Antibody Fv variants against a Myxococcia response regulatory domain

An arginine projects from a helix of the target, a response regulatory domain-containing protein from Myxococcia, and meets both chains of the antibody Fv examined here. All structures and effects on binding below are computed rather than measured, and may be mistaken.

Target sequence: MLNCVLAVDDDLDILMAFKDVLELEGHRVLLARGGREALELLGQGERPDVILLDLMMPDGNGWEFRDRQLADASLASIPVVVISGQGVSAREVIALGVDDYLKKPVDVERLLGAVSRFASAREEDVPHA

Starting Fv: VH: QITLKESGPTLVKPTQTLTLTCSFSGFSMNTIGTVIGWIRQPPGKALEWLALINYKGQTAHTTSLKTRLTISKDTSKNQVVLTMTNMDPVDTATYYCARLKFTYSPRITWDSIWGQGTTVTVSS VL: ELVLTQPPSVSAAPGQKVTISCSGSSSKLEDLEVSWYQQLPGTAPKLLIYDNSNRPSGIPDRFSGSKSGTSATLGITGLQTGDEADYYCGTFDLDVNEGVFGGGTELTVL

The two are predicted to dock like this:
């Protein structure tokens, strides 16, 4: 029901817009202004149910974040939805192996639908003793 | 040096299953951004996309052949395998494997490298 | 289902310019990227253009690409007899997760 969402984007206005929308629906939202900050949060033990990732951040660190996420078995299964202000190419979607993608400006219904879909699947698939 | 090479039988009979192997060197299938695809071309006809597999093992297949195609990877052997069931003479074609290559930069750049192709004849 | 339509053939004399069109059957193509491939006789296809207009390393600038609406265009200037080949446009339809090729265009240099 309630999800933890990590939003990664260098644009603070975009991050705050995501936070506002998702918190109104009862989700917990973590914000990172870049891939390094996102990895630091994950290194502190945060385990979001889904990551919203902007690949078009300065220094190309969205790709670096994805690469490091996949190299860590504890992080590799976390779903990623790509957010882009320029359309993400079909080849990028396939090559990244992402779970969904959304164009900016992000449609609220599309955003909420993407988040809800992945959180339900993870709760059922992650047994905890 | 990056290379891809298709191998498998050059002649199969109708109803048999075709198994083609794409053997590659100079890159890892498990590197982020790696996609291997299969494309065929009947004699004198257009290219037809068949299937792909990415570094995570996610696959996609052309809808018209989805029930007949399986694509898999064996990273320990640097191979991607295409299996196509219930072969028919209309499936006679040259079969290519190809790799998409991405580089990280301020902008994503992209190239593809194709194998030489292998010709498969389906004849009763 | 997205279909890419190309003229079956085009021709021009050495040194001239030719364009090859690629028309999408659906407005989806407006949001997708088009690639172009050259297939010389007896060889595997070779990428000429990706993401509508970008050339991979080693492709001369007399090859160009553009896309407007549901139509993409490959341009070739300074035609050479070595440019005689089949040319294919291609894209990936994300709605059904399929690659799509056009039917191909045979270029003859007269």
């Amino acid at each position: 029901m309630l999800n933890c969402v990590l939003a990664v984007d260098d644009d603070l206005d975009i991050l705050m817009a995501f936070k506002d929308v998702l918190e109104l629906e009862g989700h917990r939202v973590l914000l990172a202004r870049g891939g390094r900050e996102a990895l630091e949060l994950l290194g502190q033990g945060e385990r979001p149910d889904v990551i919203l990732l902007d690949l078009m951040m300065p220094d190309g660190n969205g790709w670096e974040f994805r690469d490091r996420q996949l190299a860590d078995a504890s992080l590799a299964s976390i779903p990623v939805v790509v957010i882009s202000g320029q359309g993400v190419s079909a080849r990028e979607v396939i090559a990244l192996g992402v779970d969904d993608y959304l164009k900016k400006p992000v449609d609220v219904e599309r955003l909420l639908g993407a988040v809800s879909r992945f959180a339900s699947a993870r709760e059922e698939d992650v047994p905890h003793a | 040096q990056i290379t891809l090479k298709e191998s498998g039988p050059t002649l199969v009979k109708p109803t048999q299953t075709l198994t083609l192997t794409c053997s590659f060197s100079g890159f890892s299938m498990n590197t982020i951004g790696t996609v291997i695809g299969w494309i065929r071309q009947p004699p004198g006809k257009a290219l037809e996309w068949l299937a792909l597999i990415n570094y995570k093992g996610q696959t996609a297949h052309t809808t018209s052949l989805k029930t007949r195609l399986t694509i898999s990877k064996d990273t320990s052997k640097n191979q991607v395998v295409l299996t196509m069931t219930n072969m028919d003479p209309v499936d006679t074609a040259t079969y290519y494997c190809a790799r998409l290559k991405f580089t990280y930069s301020p902008r994503i750049t992209w190239d593809s490298i194709w194998g030489q192709g292998t010709t498969v004849t389906v004849s009763s | 289902e997205l279909v890419l339509t190309q003229p079956p053939s085009v021709s021009a004399a050495p040194g001239q310019k030719v364009t090859i069109s690629c028309s999408g059957s659906s407005s989806k193509l407006e949001d997708l990227e088009v690639s172009w491939y050259q297939q010389l006789p007896g060889t595997a296809p070779k990428l000429l253009i990706y993401d509508n207009s970008n050339r991979p390393s080693g492709i001369p600038d007399r090859f160009s690409g553009s896309k407007s609406g549901t139509s993409a265009t490959l341009g070739i200037t300074g035609l050479q007899t070595g440019d005689e080949a089949d040319y294919y446009c291609g894209t990936f339809d994300l709605d059904v997760n399929e690659g799509v090729f056009g039917g191909g265009t045979e270029l003859t240099v007269l």

Heavy-chain residues carry the prefix H:, light-chain residues L:, and target residues none. Numbering is sequential along each chain, not by an antibody scheme. The arginine, R91, lies in the helix spanning A90 to L96, which leads into a loop at G97 and V98. A second helix presents W63, R66, D67 and L70. Each trial makes one substitution in the incumbent, the best design so far, and is compared with it.

In trial 1, L:F92W in CDR-L3 decreases predicted affinity. The phenylalanine rests against A90 and I94, whereas the tryptophan variant cannot be placed reliably on the target. The larger ring may not fit against this helix.

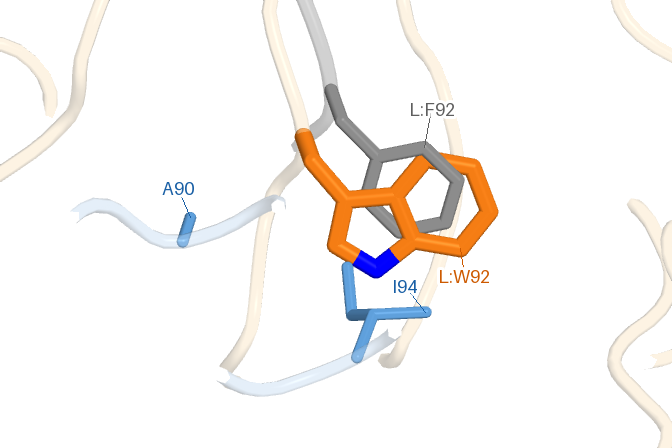
L:F92W beside A90 and I94, with the old side chain gray, the new one orange and target residues blue, as in all close-ups. Here and below, any dashes link polar atoms that lie close in one sampled model; the text counts only contacts that most of the models share.

Trial 2, H:L52I in CDR-H2, also lowers predicted affinity. Leucine contacts I94, and no dependable complex emerges with isoleucine. As the two are equal in size and both nonpolar, the position of the branch probably matters.

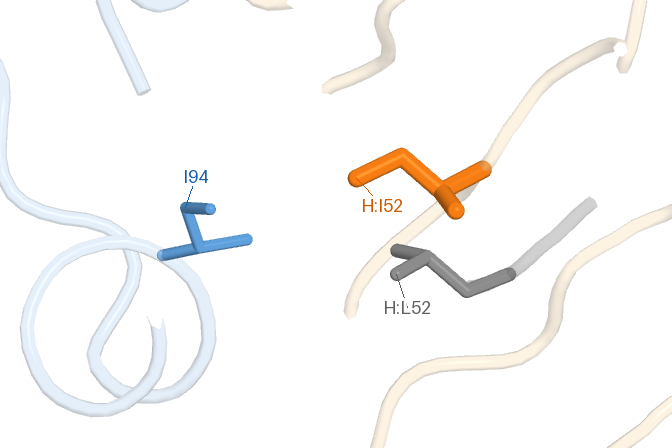
H:L52I next to target residue I94.

Predicted affinity decreases with H:I32R in CDR-H1, trial 3. Isoleucine lies across W63, R66, D67, L70 and L96. The arginine variant's binding geometry is uncertain, but a positive charge plausibly suits neither the nonpolar side chains of this patch nor the neighboring R66.

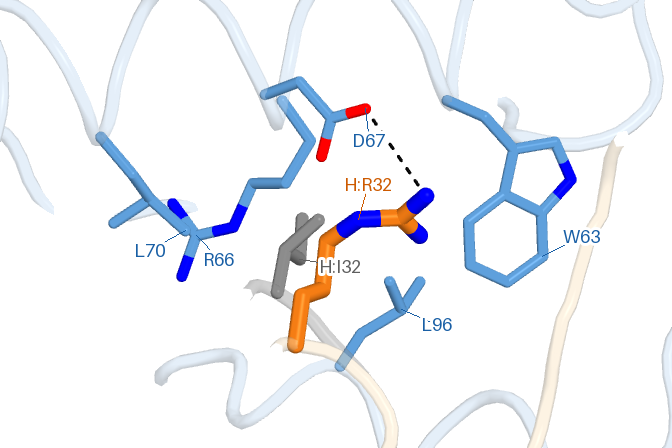
H:I32R among W63, R66, D67, L70 and L96.

Trial 4 makes H:L100D in CDR-H3, and predicted affinity increases greatly. Leucine merely lies against R91, while aspartate forms a salt bridge with it, which probably explains the gain. L:S35 loses its hydrogen bond to R91, but L:F92 now touches that arginine, H:Y55 reaches G97, and H:Q58 bonds to the V98 backbone. This variant becomes the incumbent.

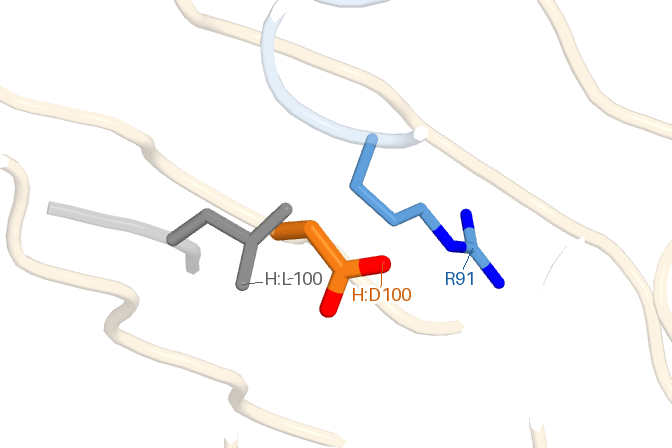
H:L100D with target residue R91.

With H:Q58L in CDR-H2, trial 5 shows a large decrease in predicted affinity. Glutamine contacts G97 and V126 and hydrogen-bonds to the V98 backbone. Leucine yields no trustworthy arrangement, perhaps because a nonpolar side chain is a poor partner for the loop's polar backbone.

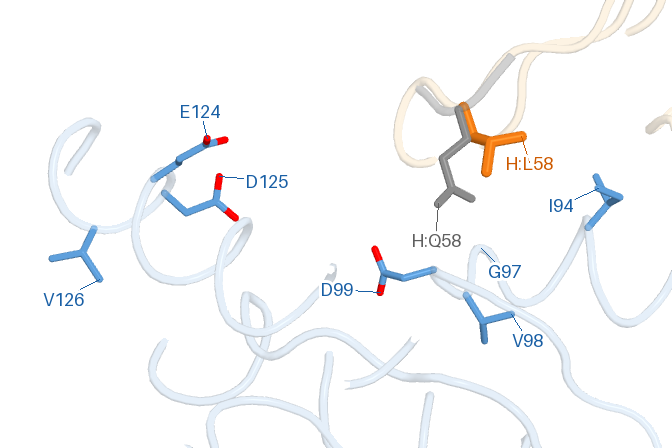
H:Q58L near G97, V98, D99 and V126.

Trial 6, H:Y55V in CDR-H2, leaves predicted affinity about the same. Tyrosine covers L70, L96 and G97 and bonds to the L96 backbone, whereas valine only grazes A95. A new contact between H:K56 and L70 may compensate, though the contacts do not fully explain the tolerance. Tyrosine stays in the incumbent.

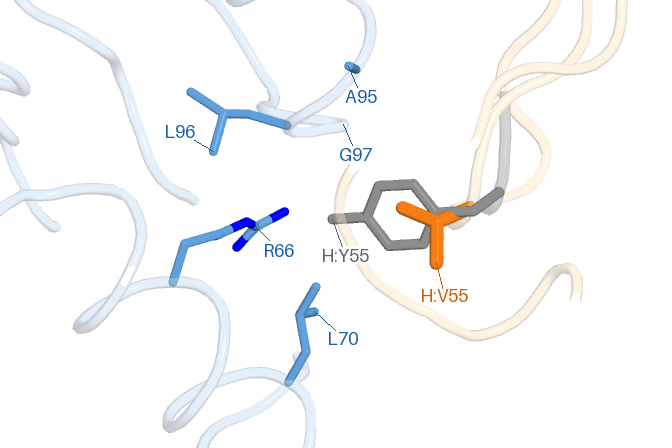
H:Y55V with R66, L70, A95, L96 and G97.

Predicted affinity decreases sharply in trial 7, with H:G33V in CDR-H1. Glycine makes a backbone-to-backbone hydrogen bond with A95, and the valine variant has no well-defined placement. Branching right beside the main chain may interfere with this close approach.

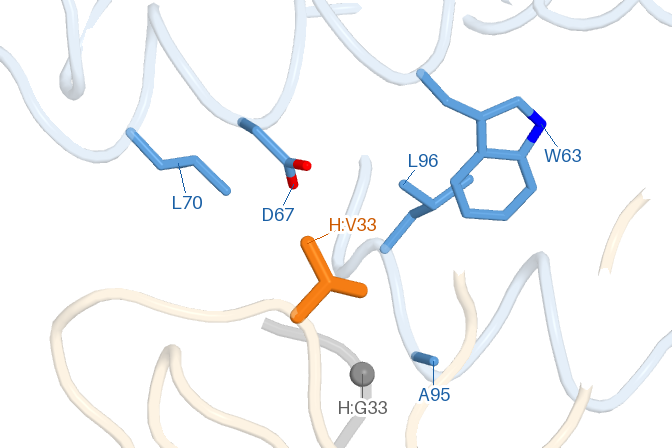
H:G33V alongside W63, D67, L70, A95 and L96.

In trial 8, H:I32M in CDR-H1 increases predicted affinity. In the incumbent, isoleucine reaches only W63, R66 and L70; methionine keeps these and adds D67 and L96. A flexible, uncharged chain seems to follow this surface better than branched isoleucine or charged arginine. The substitution is carried forward with H:L100D.

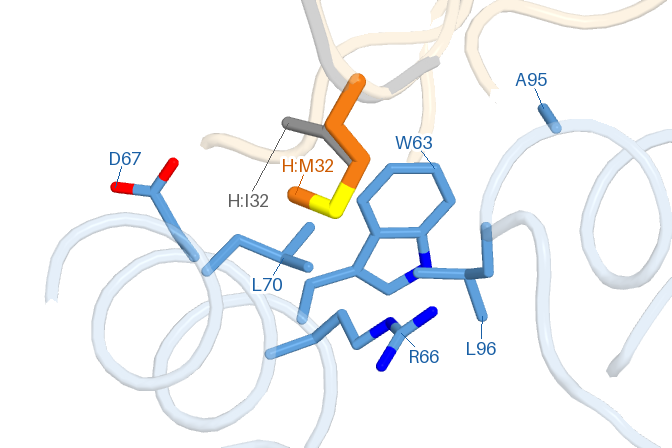
H:I32M amid W63, R66, D67, L70 and L96.

L:D95E in CDR-L3, trial 9, has no appreciable effect on predicted affinity and is not kept. Aspartate has a backbone hydrogen bond with H128, near the target's C-terminus, while glutamate makes no lasting contact. That bond probably contributes little.

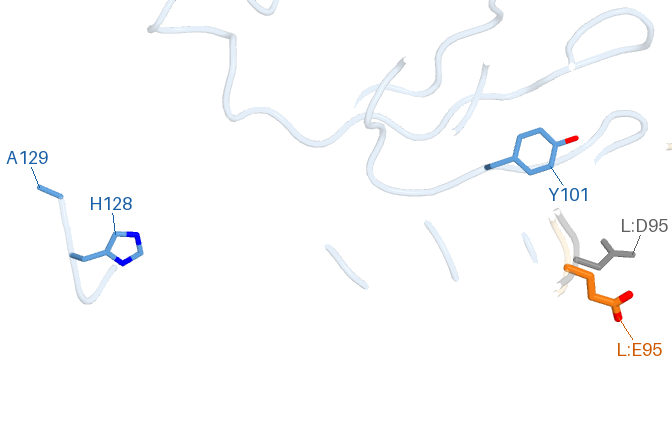
L:D95E near target residues Y101, H128 and A129.

Predicted affinity holds steady in trial 10, with L:E33A in CDR-L1. Both side chains touch S89, suggesting that the carboxylate is dispensable. The incumbent is unchanged.

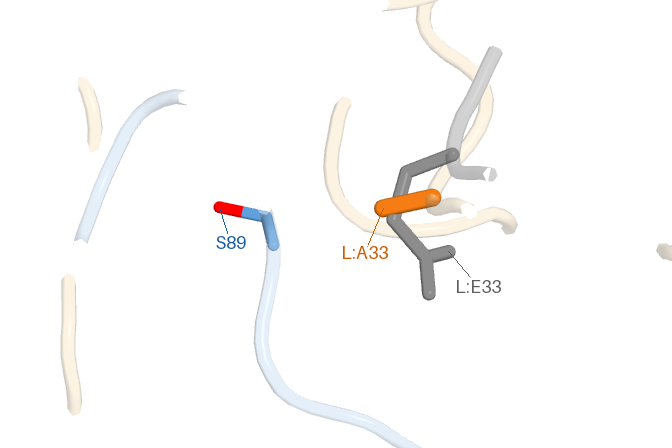
L:E33A beside target residue S89.

Trial 11 introduces H:N54Q in CDR-H2, and predicted affinity decreases. Asparagine hydrogen-bonds to the I94 backbone, but glutamine only brushes I94 and G97. H:M32 also loses L96 and H:Q58 loses its packing against G97, although H:F102 gains E92. The extra methylene probably carries the amide out of bonding position.

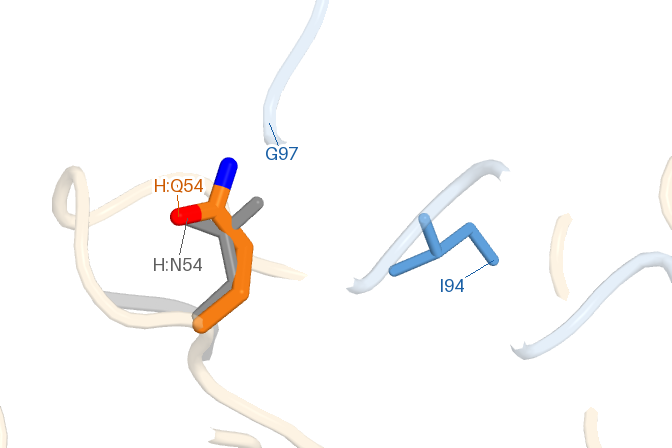
H:N54Q with I94 and G97.

An increase in predicted affinity follows H:Y55F in CDR-H2, trial 12. The ring still covers L70, L96 and G97, but the hydrogen bond to the L96 backbone disappears, as do the H:M32 contact with L96 and the H:K56 bond to the G97 backbone. These losses do not explain the gain. One possibility is that burying the hydroxyl costs more than its bond returns; valine, shedding both the hydroxyl and a useful ring, would then break even. H:Y55F joins the incumbent.

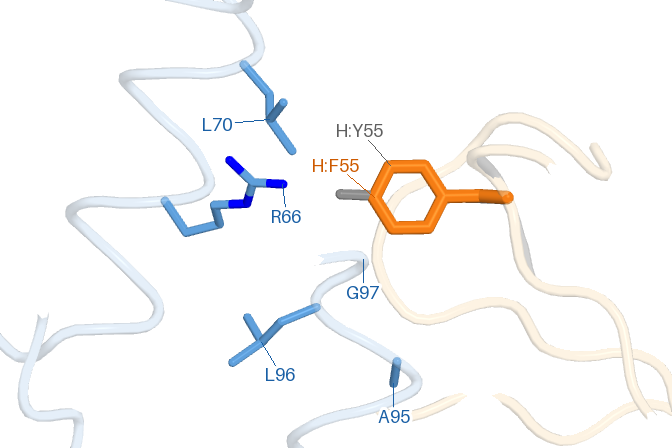
H:Y55F among R66, L70, A95, L96 and G97.

In trial 13, H:Y104L in CDR-H3 leaves predicted affinity essentially level. Tyrosine lies against N61, W63 and E64, whereas leucine meets G60 and E64, and H:M32 regains L96. The two sets of contacts appear comparable in value, and tyrosine is retained.

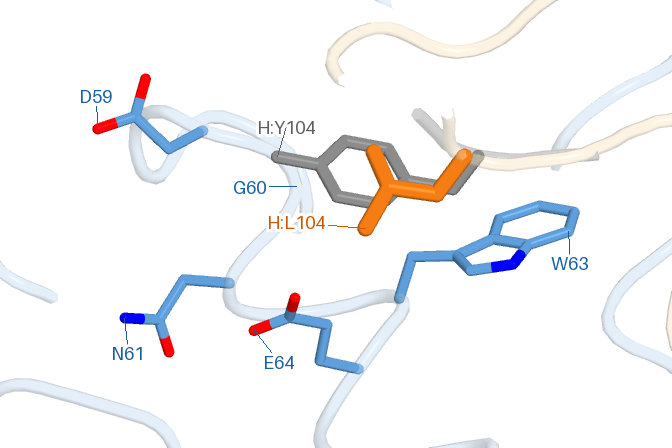
H:Y104L near G60, N61, W63 and E64.

H:N54D in CDR-H2 decreases predicted affinity in trial 14. The hydrogen bond to the I94 backbone gives way to glancing contact with I94 and G97. H:K56 and H:Q58 gain bonds to the G97 backbone, but packing is lost between H:V35 and A95, H:L52 and I94, and H:Q58 and G97. Charged aspartate cannot donate a hydrogen bond to a carbonyl, so this result and the glutamine one suggest a need for a donor of asparagine's length.

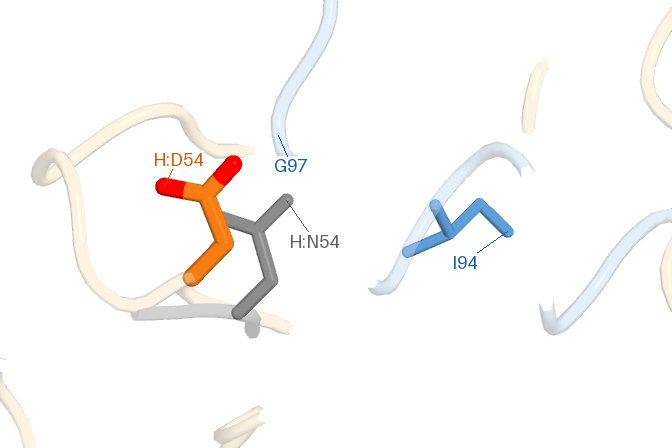
H:N54D beside I94 and G97.

Trial 15, H:G33Y in CDR-H1, gives about the same predicted affinity and is not adopted. The backbone bond with A95 is lost, but tyrosine spreads over R66, D67, L70, A95 and L96 and hydrogen-bonds to both the backbone and side chain of D67. H:M32 loses W63 and R66, H:F55 loses G97, and H:F102 gains E92. Gains and losses seem to cancel, so size alone cannot explain the valine result.

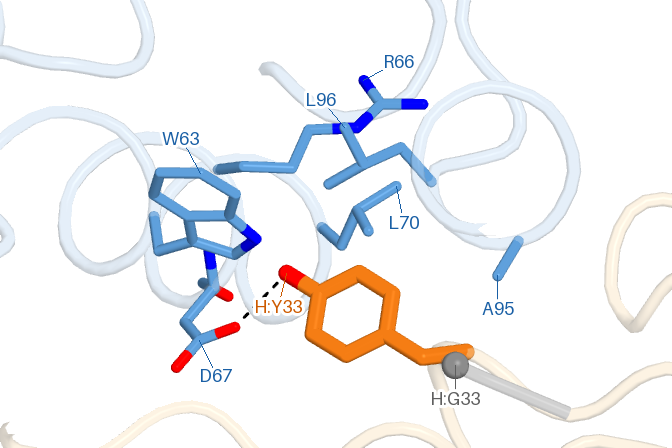
H:G33Y with R66, D67, L70, A95 and L96.

Predicted affinity scarcely changes with H:Q58H in CDR-H2, trial 16. Histidine keeps the G97 contact without the bond to the V98 backbone. That bond therefore looks dispensable, and leucine's penalty more likely reflects its shape or lack of polarity. Glutamine remains.

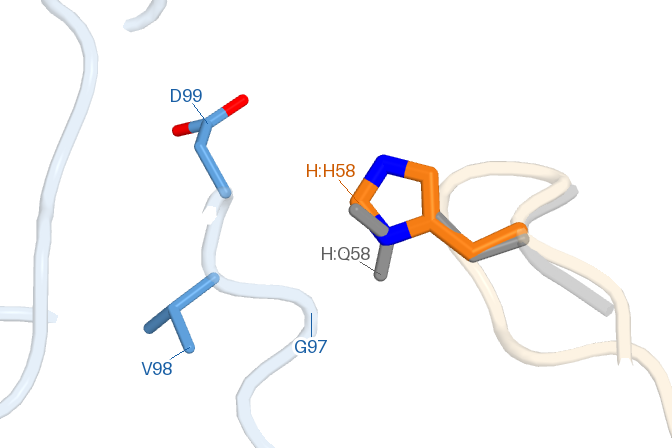
H:Q58H next to G97, V98 and D99.

The best design overall combines H:L100D, H:I32M and H:Y55F. Its predicted affinity is far higher than that of the starting Fv, and its interface is modelled with moderate confidence.

Best design: VH: QITLKESGPTLVKPTQTLTLTCSFSGFSMNTMGTVIGWIRQPPGKALEWLALINFKGQTAHTTSLKTRLTISKDTSKNQVVLTMTNMDPVDTATYYCARDKFTYSPRITWDSIWGQGTTVTVSS VL: ELVLTQPPSVSAAPGQKVTISCSGSSSKLEDLEVSWYQQLPGTAPKLLIYDNSNRPSGIPDRFSGSKSGTSATLGITGLQTGDEADYYCGTFDLDVNEGVFGGGTELTVL

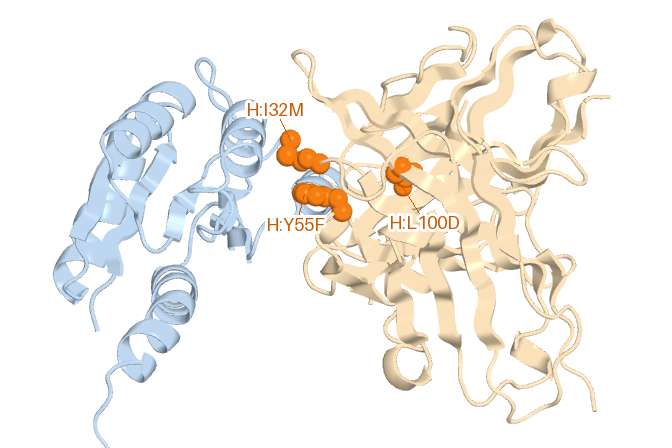
The whole final complex, with the target pale blue, the binder pale orange and the side chains of H:M32, H:F55 and H:D100 as orange spheres.

Against this target, the predictions most strongly favor a carboxylate at H:100 to pair with R91. They also favor flexible, uncharged methionine at H:32 against W63, R66, D67 and L70, and phenylalanine at H:55 over L70, L96 and G97. Around I94 they prefer an exact fit: asparagine at H:54 for the backbone, with leucine at H:52 and phenylalanine at L:92 for nonpolar contact. Glycine or tyrosine serves at H:33, and polar glutamine or histidine at H:58, while H:104, L:33 and L:95 each tolerate the one alternative tried. The predictions disfavor arginine at H:32, valine at H:33, isoleucine at H:52, a longer or acidic side chain at H:54, leucine at H:58 and a larger ring at L:92.